Engineer: What is the target, and where does the binder sit on it?

Analyst: It is the epsilon subunit of bacterial F0F1 ATP synthase. The site spans several strands and an adjoining loop, mixing hydrophobic and charged side chains.

Engineer: The target sequence is: MKTRVLTIYEKLFEGEAKEVILPGCDGEVCVLDFHQPFLYRLRSGYVKLRTASSAMPGQERNIFIKDGVAALQDNSLDILVEG

The starting binder is an antibody Fv: VH: QVQLQQSGPGLVKPSGTLSLTCAVSGASISSGYSDSWVRQSPGRGLEWIGGIIYDGITKYSPSLKSRVTMSVDQPKNQFSLHLTSVTAADTAVYYCARLELFRSYWGQGTLVTVSS VL: DIQLTQSPSSLSVSVGDRVTITCRASQAIGLLLAWYQQKPGKAPKLLLYAAAFLASGVPSRFSGSGSGTDFTLTISSLQPEDFATYYCQHRSLDHFFGGGTKVEIK

Backbone model:
């Protein structure tokens, strides 16, 4: 899915991700391609992105956030963060 | 808790310079938030003037860019607005604000009148 | 540049009415939209962020929806304290406000 991790100032990540793990308020949420649309409030923790289907160790991106919101629509994931 | 306190004169002569200062308490200006100036004409809408983002980088509204500057006094934890060549159209209530993604903090507002 | 068009510019309504205010962006902005309430003589107060999330302390009668270019703010049953002006805002590096919608007593 097309994935963006954004602050008010910059794009921290923009690209295709195969798997995104979100620090949801009720626990970690795993997002894969063609996940149902959603809007989640995030807690402090790590946004974890896997960018390639057969990625080598270290291809995973981990972004610490203090606060955030994630929205998925039309297989596009926007993650708005402060952190 | 974050609080914003404005200061500056409420009367400016035409062609002069409007200058306002916002003191921030409860947080540092360097914390990566958008510390902004917003104005509102009497009976009209809100207009964003410009903001200081991280590391002293500023952005200004395209319509005001030629006449506006903002500055930071880090020791005093204050940021300031300067708007030059003012006319009656610049008469408005001016707010400083910290515009975070999930929260906002606003100063008390300052009515600035441009009058001879 | 992104322009926000609010409609209507004003509403005359009664307590208990359902109120719907719209905001249209000149290009797609995703969910980077906030809603503010402003009462006379007061600074604006954040109501909703990310199009649909309530700010702290905002009553559940307020809701938001939309993505992309078309957004709505809804007050399910207007209360006396809800007579105010409402603004949408694009929350990014460039902060642009809509023109406002005045909600006044009928």
């Amino acid at each position: 899915m097309k994935t963006r991790v954004l602050t008010i100032y910059e794009k921290l990540f923009e690209g295709e991700a195969k798997e995104v793990i979100l620090p949801g308020c009720d626990g970690e949420v795993c997002v894969l391609d063609f996940h149902q649309p959603f809007l989640y409030r995030l807690r402090s923790g790590y946004v974890k992105l896997r960018t390639a289907s057969s990625a080598m160790p270290g291809q995973e991106r981990n972004i610490f956030i203090k606060d955030g919101v994630a929205a998925l629509q039309d297989n596009s994931l926007d993650i708005l963060v402060e952190g | 808790q974050v609080q914003l306190q404005q200061s500056g004169p409420g009367l400016v002569k035409p062609s002069g310079t409007l200058s306002l200062t916002c003191a921030v308490s409860g947080a540092s200006i360097s914390s990566g938030y958008s510390d902004s100036w917003v104005r509102q004409s009497p009976g009209r809408g809100l207009e964003w003037i410009g903001g200081i983002i991280y590391d002293g980088i500023t952005k200004y509204s395209p319509s005001l860019k030629s006449r506006v500057t903002m500055s930071v006094d880090q020791p005093k934890n204050q940021f300031s607005l300067h708007l030059t060549s003012v006319t009656a159209a610049d008469t408005a209530v001016y707010y400083c604000a910290r515009l975070e993604l999930f929260r906002s903090y606003w100063g008390q507002g300052t009515l600035v009148t441009v009058s001879s | 540049d992104i322009q926000l068009t609010q409609s209507p510019s004003s509403l005359s309504v009664s307590v208990g009415d359902r109120v719907t205010i719209t905001c249209r962006a000149s290009q797609a902005i995703g969910l980077l939209l906030a809603w503010y309430q402003q009462k006379p003589g007061k600074a604006p107060k954040l109501l909703l962020y990310a199009a649909a999330f309530l700010a702290s302390g905002v009553p559940s009668r307020f809701s938001g929806s939309g993505s992309g270019t078309d957004f709505t703010l809804t007050i399910s049953s207007l209360q006396p304290e809800d007579f105010a002006t409402y603004y949408c805002q694009h929350r990014s590096l460039d902060h642009f406000f809509g023109g406002g919608t005045k909600v006044e007593i009928k």

How does it make contact?

Analyst: All structures and outcomes here are computed, not measured. HC and LC mark the heavy and light chains, each numbered sequentially; residues with neither label belong to the target. The HC's CDR-H1 and CDR-H2 meet the target's Tyr9, while CDR-H3 reaches from Ile8 to Asp67 and Glu82. LC Leu93 grips Ile8, and LC Phe53 lies against Leu39, Tyr40, Arg41 and Val69. Each candidate is compared with the reference, the best design so far.

Engineer: Does HC G32S + HC I53Y + LC A50L + LC L93I reduce affinity?

Analyst: Yes, predicted affinity decreases. In the reference, HC Gly32 and HC Ile53 contact Tyr9, LC Ala50 rests on Val69, and LC Leu93 holds Ile8 and Tyr9. The candidate has no reliable placement, so I can't trace the loss to any one change.

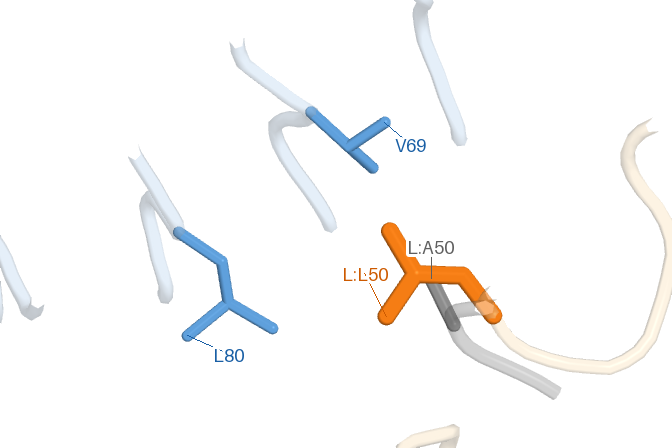
LC A50L beside Val69 and Leu80, with the old side chain gray, the new one orange and target residues blue. The close-ups each come from a single predicted structure, whose polar contacts are dashed; a bond that most other predictions lack is treated as absent in the text.

Engineer: Does HC F102M compromise binding relative to the reference?

Analyst: No, it is predicted to roughly match it. In CDR-H3, the phenylalanine covers Asp67, Gly68, Val69 and Glu82, while methionine keeps only Asp67 and Gly68. LC Phe53 also loses Tyr40. The ring seems dispensable, and the reference stays.

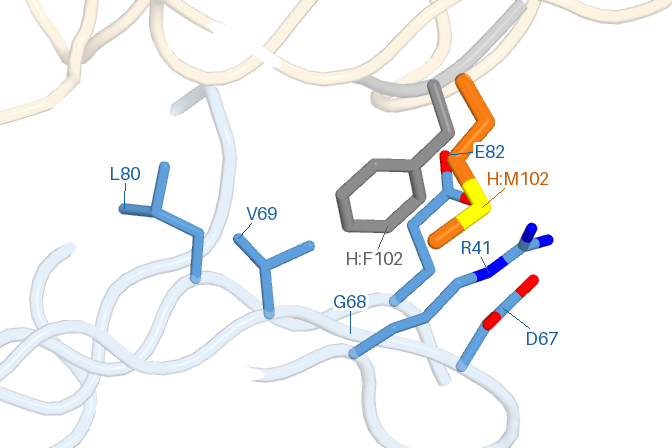
HC F102M near the target's Asp67, Gly68, Val69 and Glu82.

Engineer: How does HC I53Y + LC L93A alter recognition of the target?

Analyst: Predicted recognition improves greatly, making this the new reference. HC Tyr53, in CDR-H2, packs against both Ile8 and Tyr9, where isoleucine reached only Tyr9. LC Ala93, in CDR-L3, gives up packing on Ile8 but keeps the backbone hydrogen bond to it. HC Tyr54 gains hydrogen bonds to Thr7 and Glu10, though HC Tyr33 loses its bond to Tyr9. Growing one side chain while shrinking the other may seat this target loop better, but their shares can't be separated.

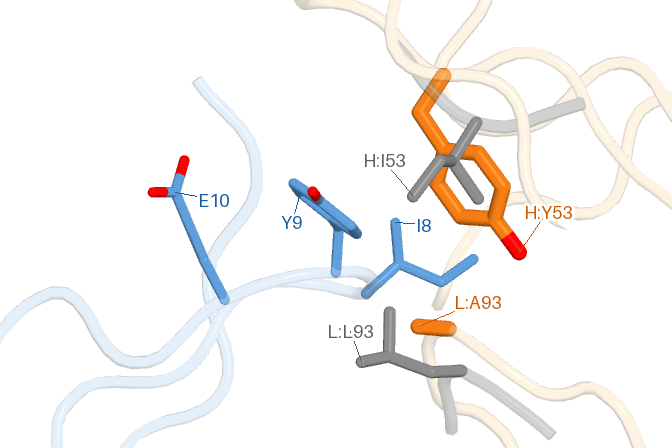
LC L93A and HC I53Y around the target's Ile8, Tyr9 and Glu10.

Engineer: Would HC F102L + HC R103H help or hurt the interaction?

Analyst: Hurt, the prediction says. HC Leu102 retains only Asp67 from the phenylalanine's broad patch. HC Arg103 forms salt bridges with Asp67 and Glu82, despite lying near the like-charged Arg41, whereas histidine finds no stable partner in this candidate. HC Tyr54 also leaves Thr7. Probably too much is surrendered with nothing to replace it.

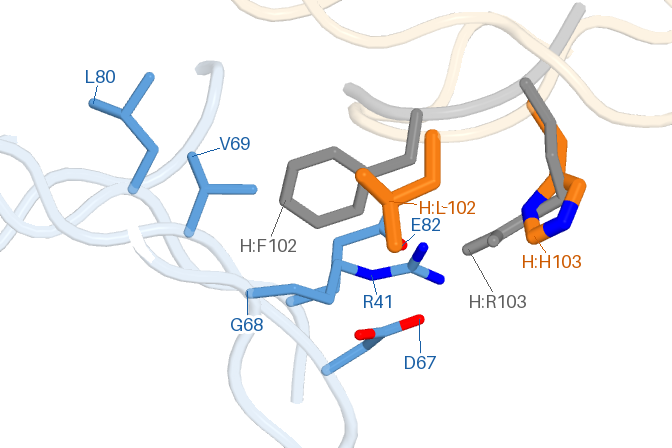
HC F102L and HC R103H near the target's Arg41, Asp67, Val69 and Glu82.

Engineer: Can you tell me whether HC F102L + HC R103E improves or worsens binding?

Analyst: It worsens predicted binding sharply, and no dependable pose emerges. This differs from the previous candidate only at HC position 103. Glutamate puts a negative charge where arginine pairs with Asp67 and Glu82, so repulsion is a reasonable inference.

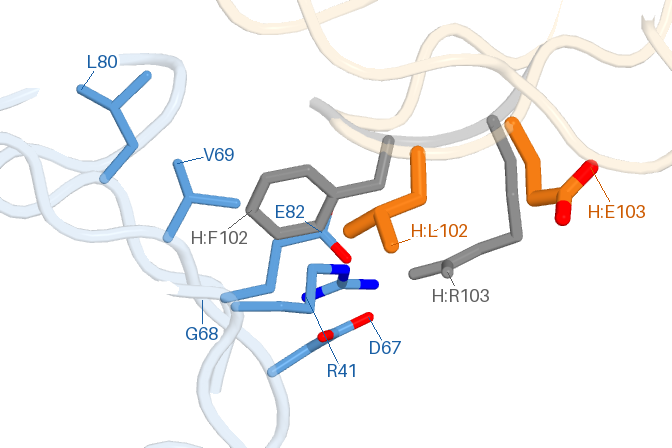
HC F102L and HC R103E, laid onto the earlier design's pose, near the target's Arg41, Asp67 and Glu82.

Engineer: Is the HC S34Q + LC A52S variant a stronger binder than the reference?

Analyst: No, it is predicted to be far weaker. HC Ser34, in CDR-H1, only grazes Ile8, and LC Ala52, in CDR-L2, only brushes Leu39. The longer glutamine might crowd the target loop, but without a trustworthy pose that remains a guess.

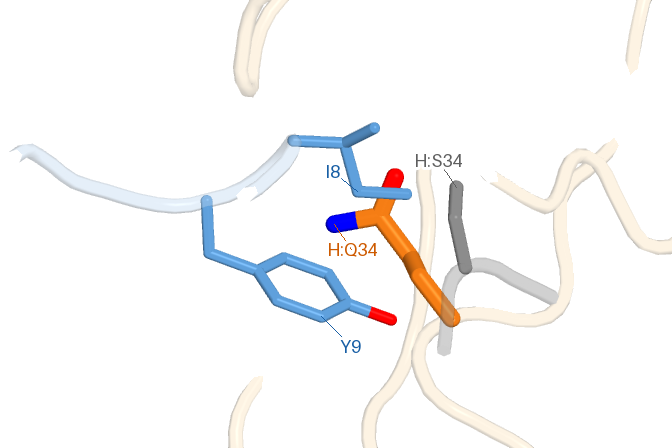
HC S34Q beside the target's Ile8 and Tyr9.

Engineer: Does HC Y33F + HC E100G + HC F102L + LC A52S reduce affinity?

Analyst: No, predicted affinity increases, and all four changes enter the reference. Glycine at HC position 100 removes an acid lying close to Glu82, plausibly easing repulsion. HC Phe33 stays against Glu82, without the tyrosine's Ile8 contact or hydrogen bond to Gly83. HC Leu102 covers a smaller patch of Asp67, Gly68 and Val81, and LC Ser52 remains marginal. Elsewhere, LC Phe53 regains Tyr40, while hydrogen bonds from HC Tyr54 to Thr7 and HC Leu101 to Glu82 disappear. Charge relief is an appealing explanation, but it isn't isolated.

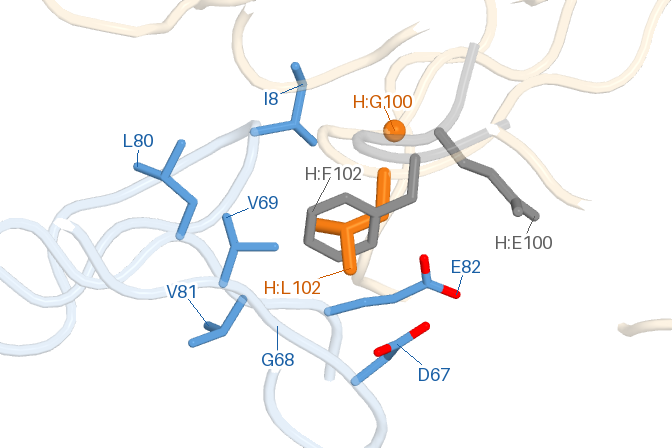
HC F102L and HC E100G near the target's Ile8, Asp67, Gly68, Val81 and Glu82.

Engineer: Does LC H95N compromise binding relative to the reference?

Analyst: No, it's a predicted improvement and is carried forward. The CDR-L3 histidine packs against Ile8, while the smaller asparagine hardly reaches it. The contacts don't explain the gain, though extra room around Ile8 is one possibility.

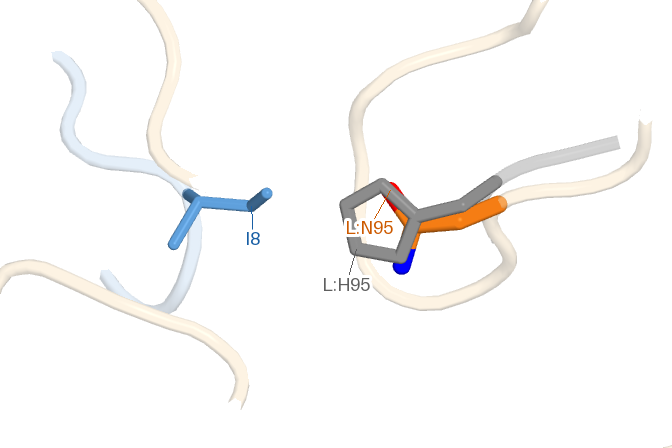
LC H95N beside the target's Ile8.

Engineer: How does HC G32S + HC R103H alter recognition?

Analyst: Modelled recognition improves, and the pair joins the reference. Where glycine only skims Ile8, HC Ser32 packs against Thr7 and Glu82 and hydrogen-bonds to the Gly83 backbone. HC His103 exchanges arginine's salt bridges for side-chain and backbone hydrogen bonds to Glu82, and removes the positive charge near Arg41. The backbones of HC Leu101 and HC Leu102 now bond to Glu82 too. Both changes appeared in earlier losing candidates, so their value seems to depend on the surrounding residues.

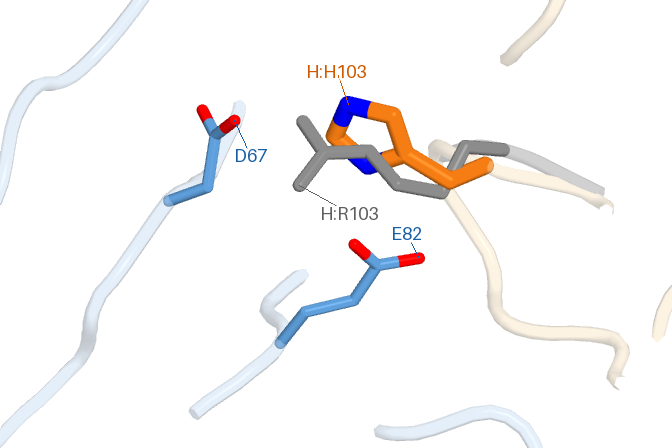
HC R103H near the target's Asp67 and Glu82.

Engineer: Would HC Y54H help or hurt?

Analyst: Neither, really, by the prediction. Both rings pack against Tyr9 from CDR-H2, which suggests that either can fill the role. The reference keeps tyrosine.

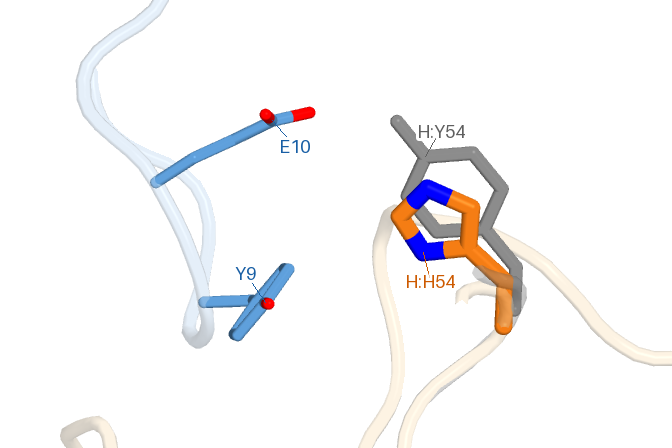
HC Y54H beside the target's Tyr9 and Glu10.

Engineer: Can you tell me whether HC Y53I + HC L102F improves or worsens binding?

Analyst: Restoring these starting residues worsens predicted binding greatly. HC Ile53 still touches Tyr9, and HC Phe102 adds Val69 and Leu80 to leucine's contacts, but loses the backbone bond to Glu82. CDR-H1 trades packing on Glu82 and Ile8 for contacts with Tyr9, and HC Tyr54 loses Tyr9. The loops appear to settle less favorably, and either change could be responsible.

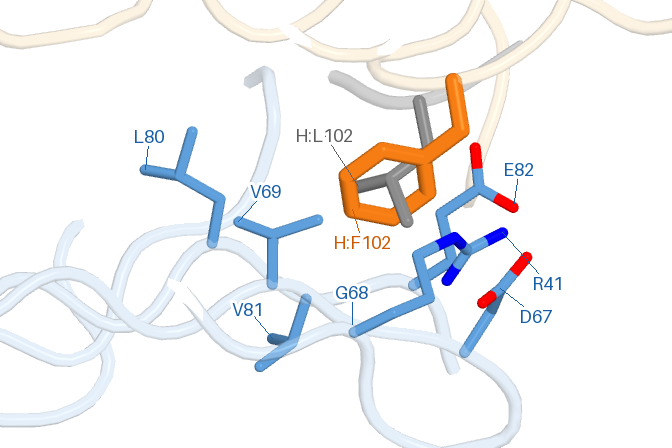
HC L102F near the target's Asp67, Gly68, Val69, Leu80, Val81 and Glu82.

Engineer: Is the HC F33N variant a stronger binder than the reference?

Analyst: No, weaker in the prediction. The CDR-H1 phenylalanine packs against Glu82, whereas asparagine makes only glancing contact with it and Ile8. A short polar side chain probably can't replace the ring's broad surface.

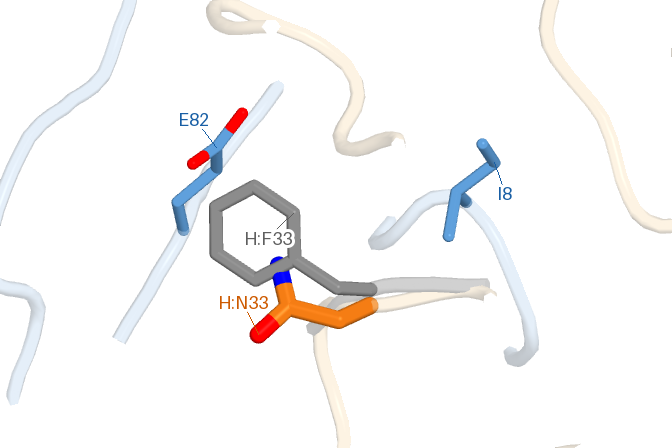
HC F33N near the target's Ile8 and Glu82.

Engineer: Does HC I57L reduce affinity?

Analyst: No, predicted affinity seems steady. Leucine in CDR-H2 packs against Tyr9, which isoleucine scarcely meets, but the added contact brings no evident benefit. The reference stands.

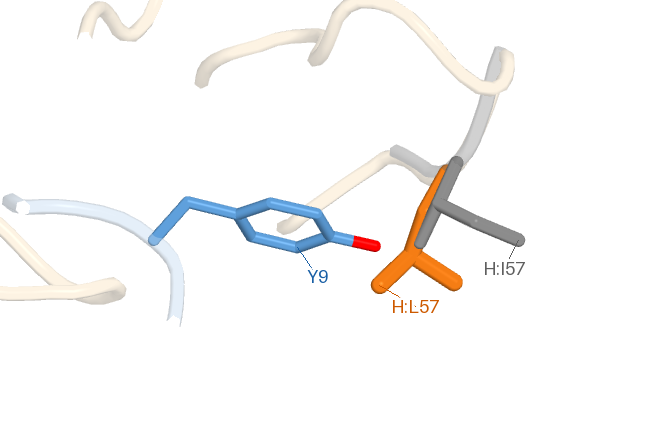
HC I57L beside the target's Tyr9.

Engineer: Does HC S32K + HC L101F compromise binding relative to the reference?

Analyst: Yes, predicted binding suffers badly. HC Lys32 forms a salt bridge with Glu10 but abandons serine's contacts with Thr7, Glu82 and Gly83. HC Phe101 keeps leucine's partners, Leu6, Thr7, Ile8 and Leu80, and its backbone bond to Glu82. HC Tyr54 and HC Asp55 both lose Tyr9. The lost serine contacts or the bulkier ring could be the cause; the salt bridge evidently doesn't compensate.

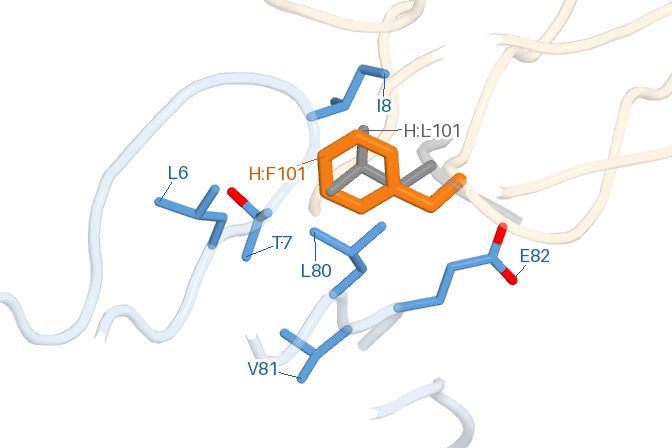
HC L101F among the target's Leu6, Thr7, Ile8, Leu80 and Glu82.

Engineer: How does HC F33A alter recognition?

Analyst: Predicted recognition worsens greatly. Alanine loses the ring's packing against Glu82 and only grazes Ile8. Together with the asparagine result, this suggests the position needs bulk.

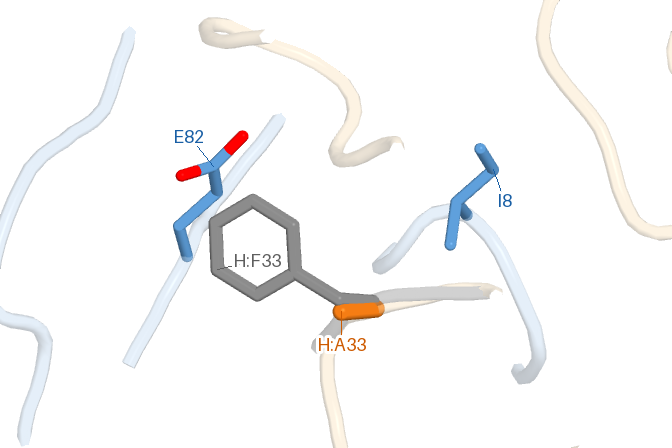
HC F33A near the target's Ile8 and Glu82.

Engineer: Which design comes out best overall?

Analyst: The current reference, carrying HC G32S + HC Y33F + HC I53Y + HC E100G + HC F102L + HC R103H + LC A52S + LC L93A + LC H95N. It is predicted to bind far better than the start, with a confidently modelled interface.

Its sequence is: VH: QVQLQQSGPGLVKPSGTLSLTCAVSGASISSSFSDSWVRQSPGRGLEWIGGIYYDGITKYSPSLKSRVTMSVDQPKNQFSLHLTSVTAADTAVYYCARLGLLHSYWGQGTLVTVSS VL: DIQLTQSPSSLSVSVGDRVTITCRASQAIGLLLAWYQQKPGKAPKLLLYAASFLASGVPSRFSGSGSGTDFTLTISSLQPEDFATYYCQHRSADNFFGGGTKVEIK

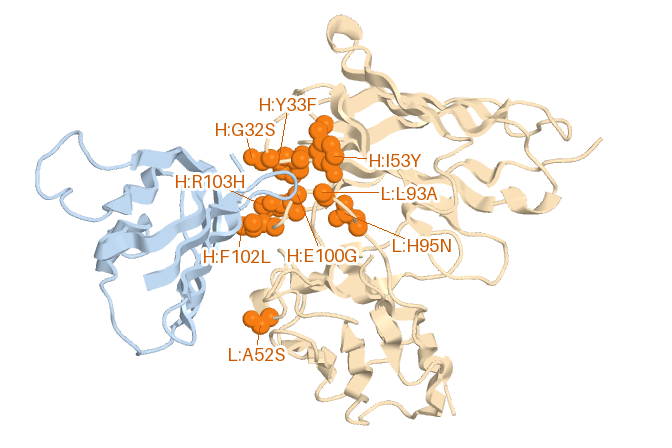
The whole final complex, with the target pale blue, the binder pale orange and side chains that differ from the start as orange spheres.

Engineer: So what does this target want from a binder?

Analyst: The predictions favor holding both the loop around Ile8 and Tyr9 and the strand ending at Glu82. At the loop, they favor rings at HC positions 53 and 54, a small LC Ala93 that keeps its backbone bond, and asparagine over histidine at LC position 95. HC Leu101 bridges Ile8 and Leu80, while LC Phe53 covers the patch from Leu39 to Arg41 and Val69.

Around Glu82, they favor an aromatic HC Phe33, a small polar HC Ser32, glycine in place of the acid at HC position 100, and hydrogen bonds from HC Leu101, HC Leu102 and HC His103. Many of these arrived together, so they are best supported as a set.

The predictions argue against shrinking HC Phe33 or placing an acid at HC position 103, and less certainly against larger side chains at HC positions 32, 34 and 101. An extra contact or salt bridge is not enough by itself to make a design better.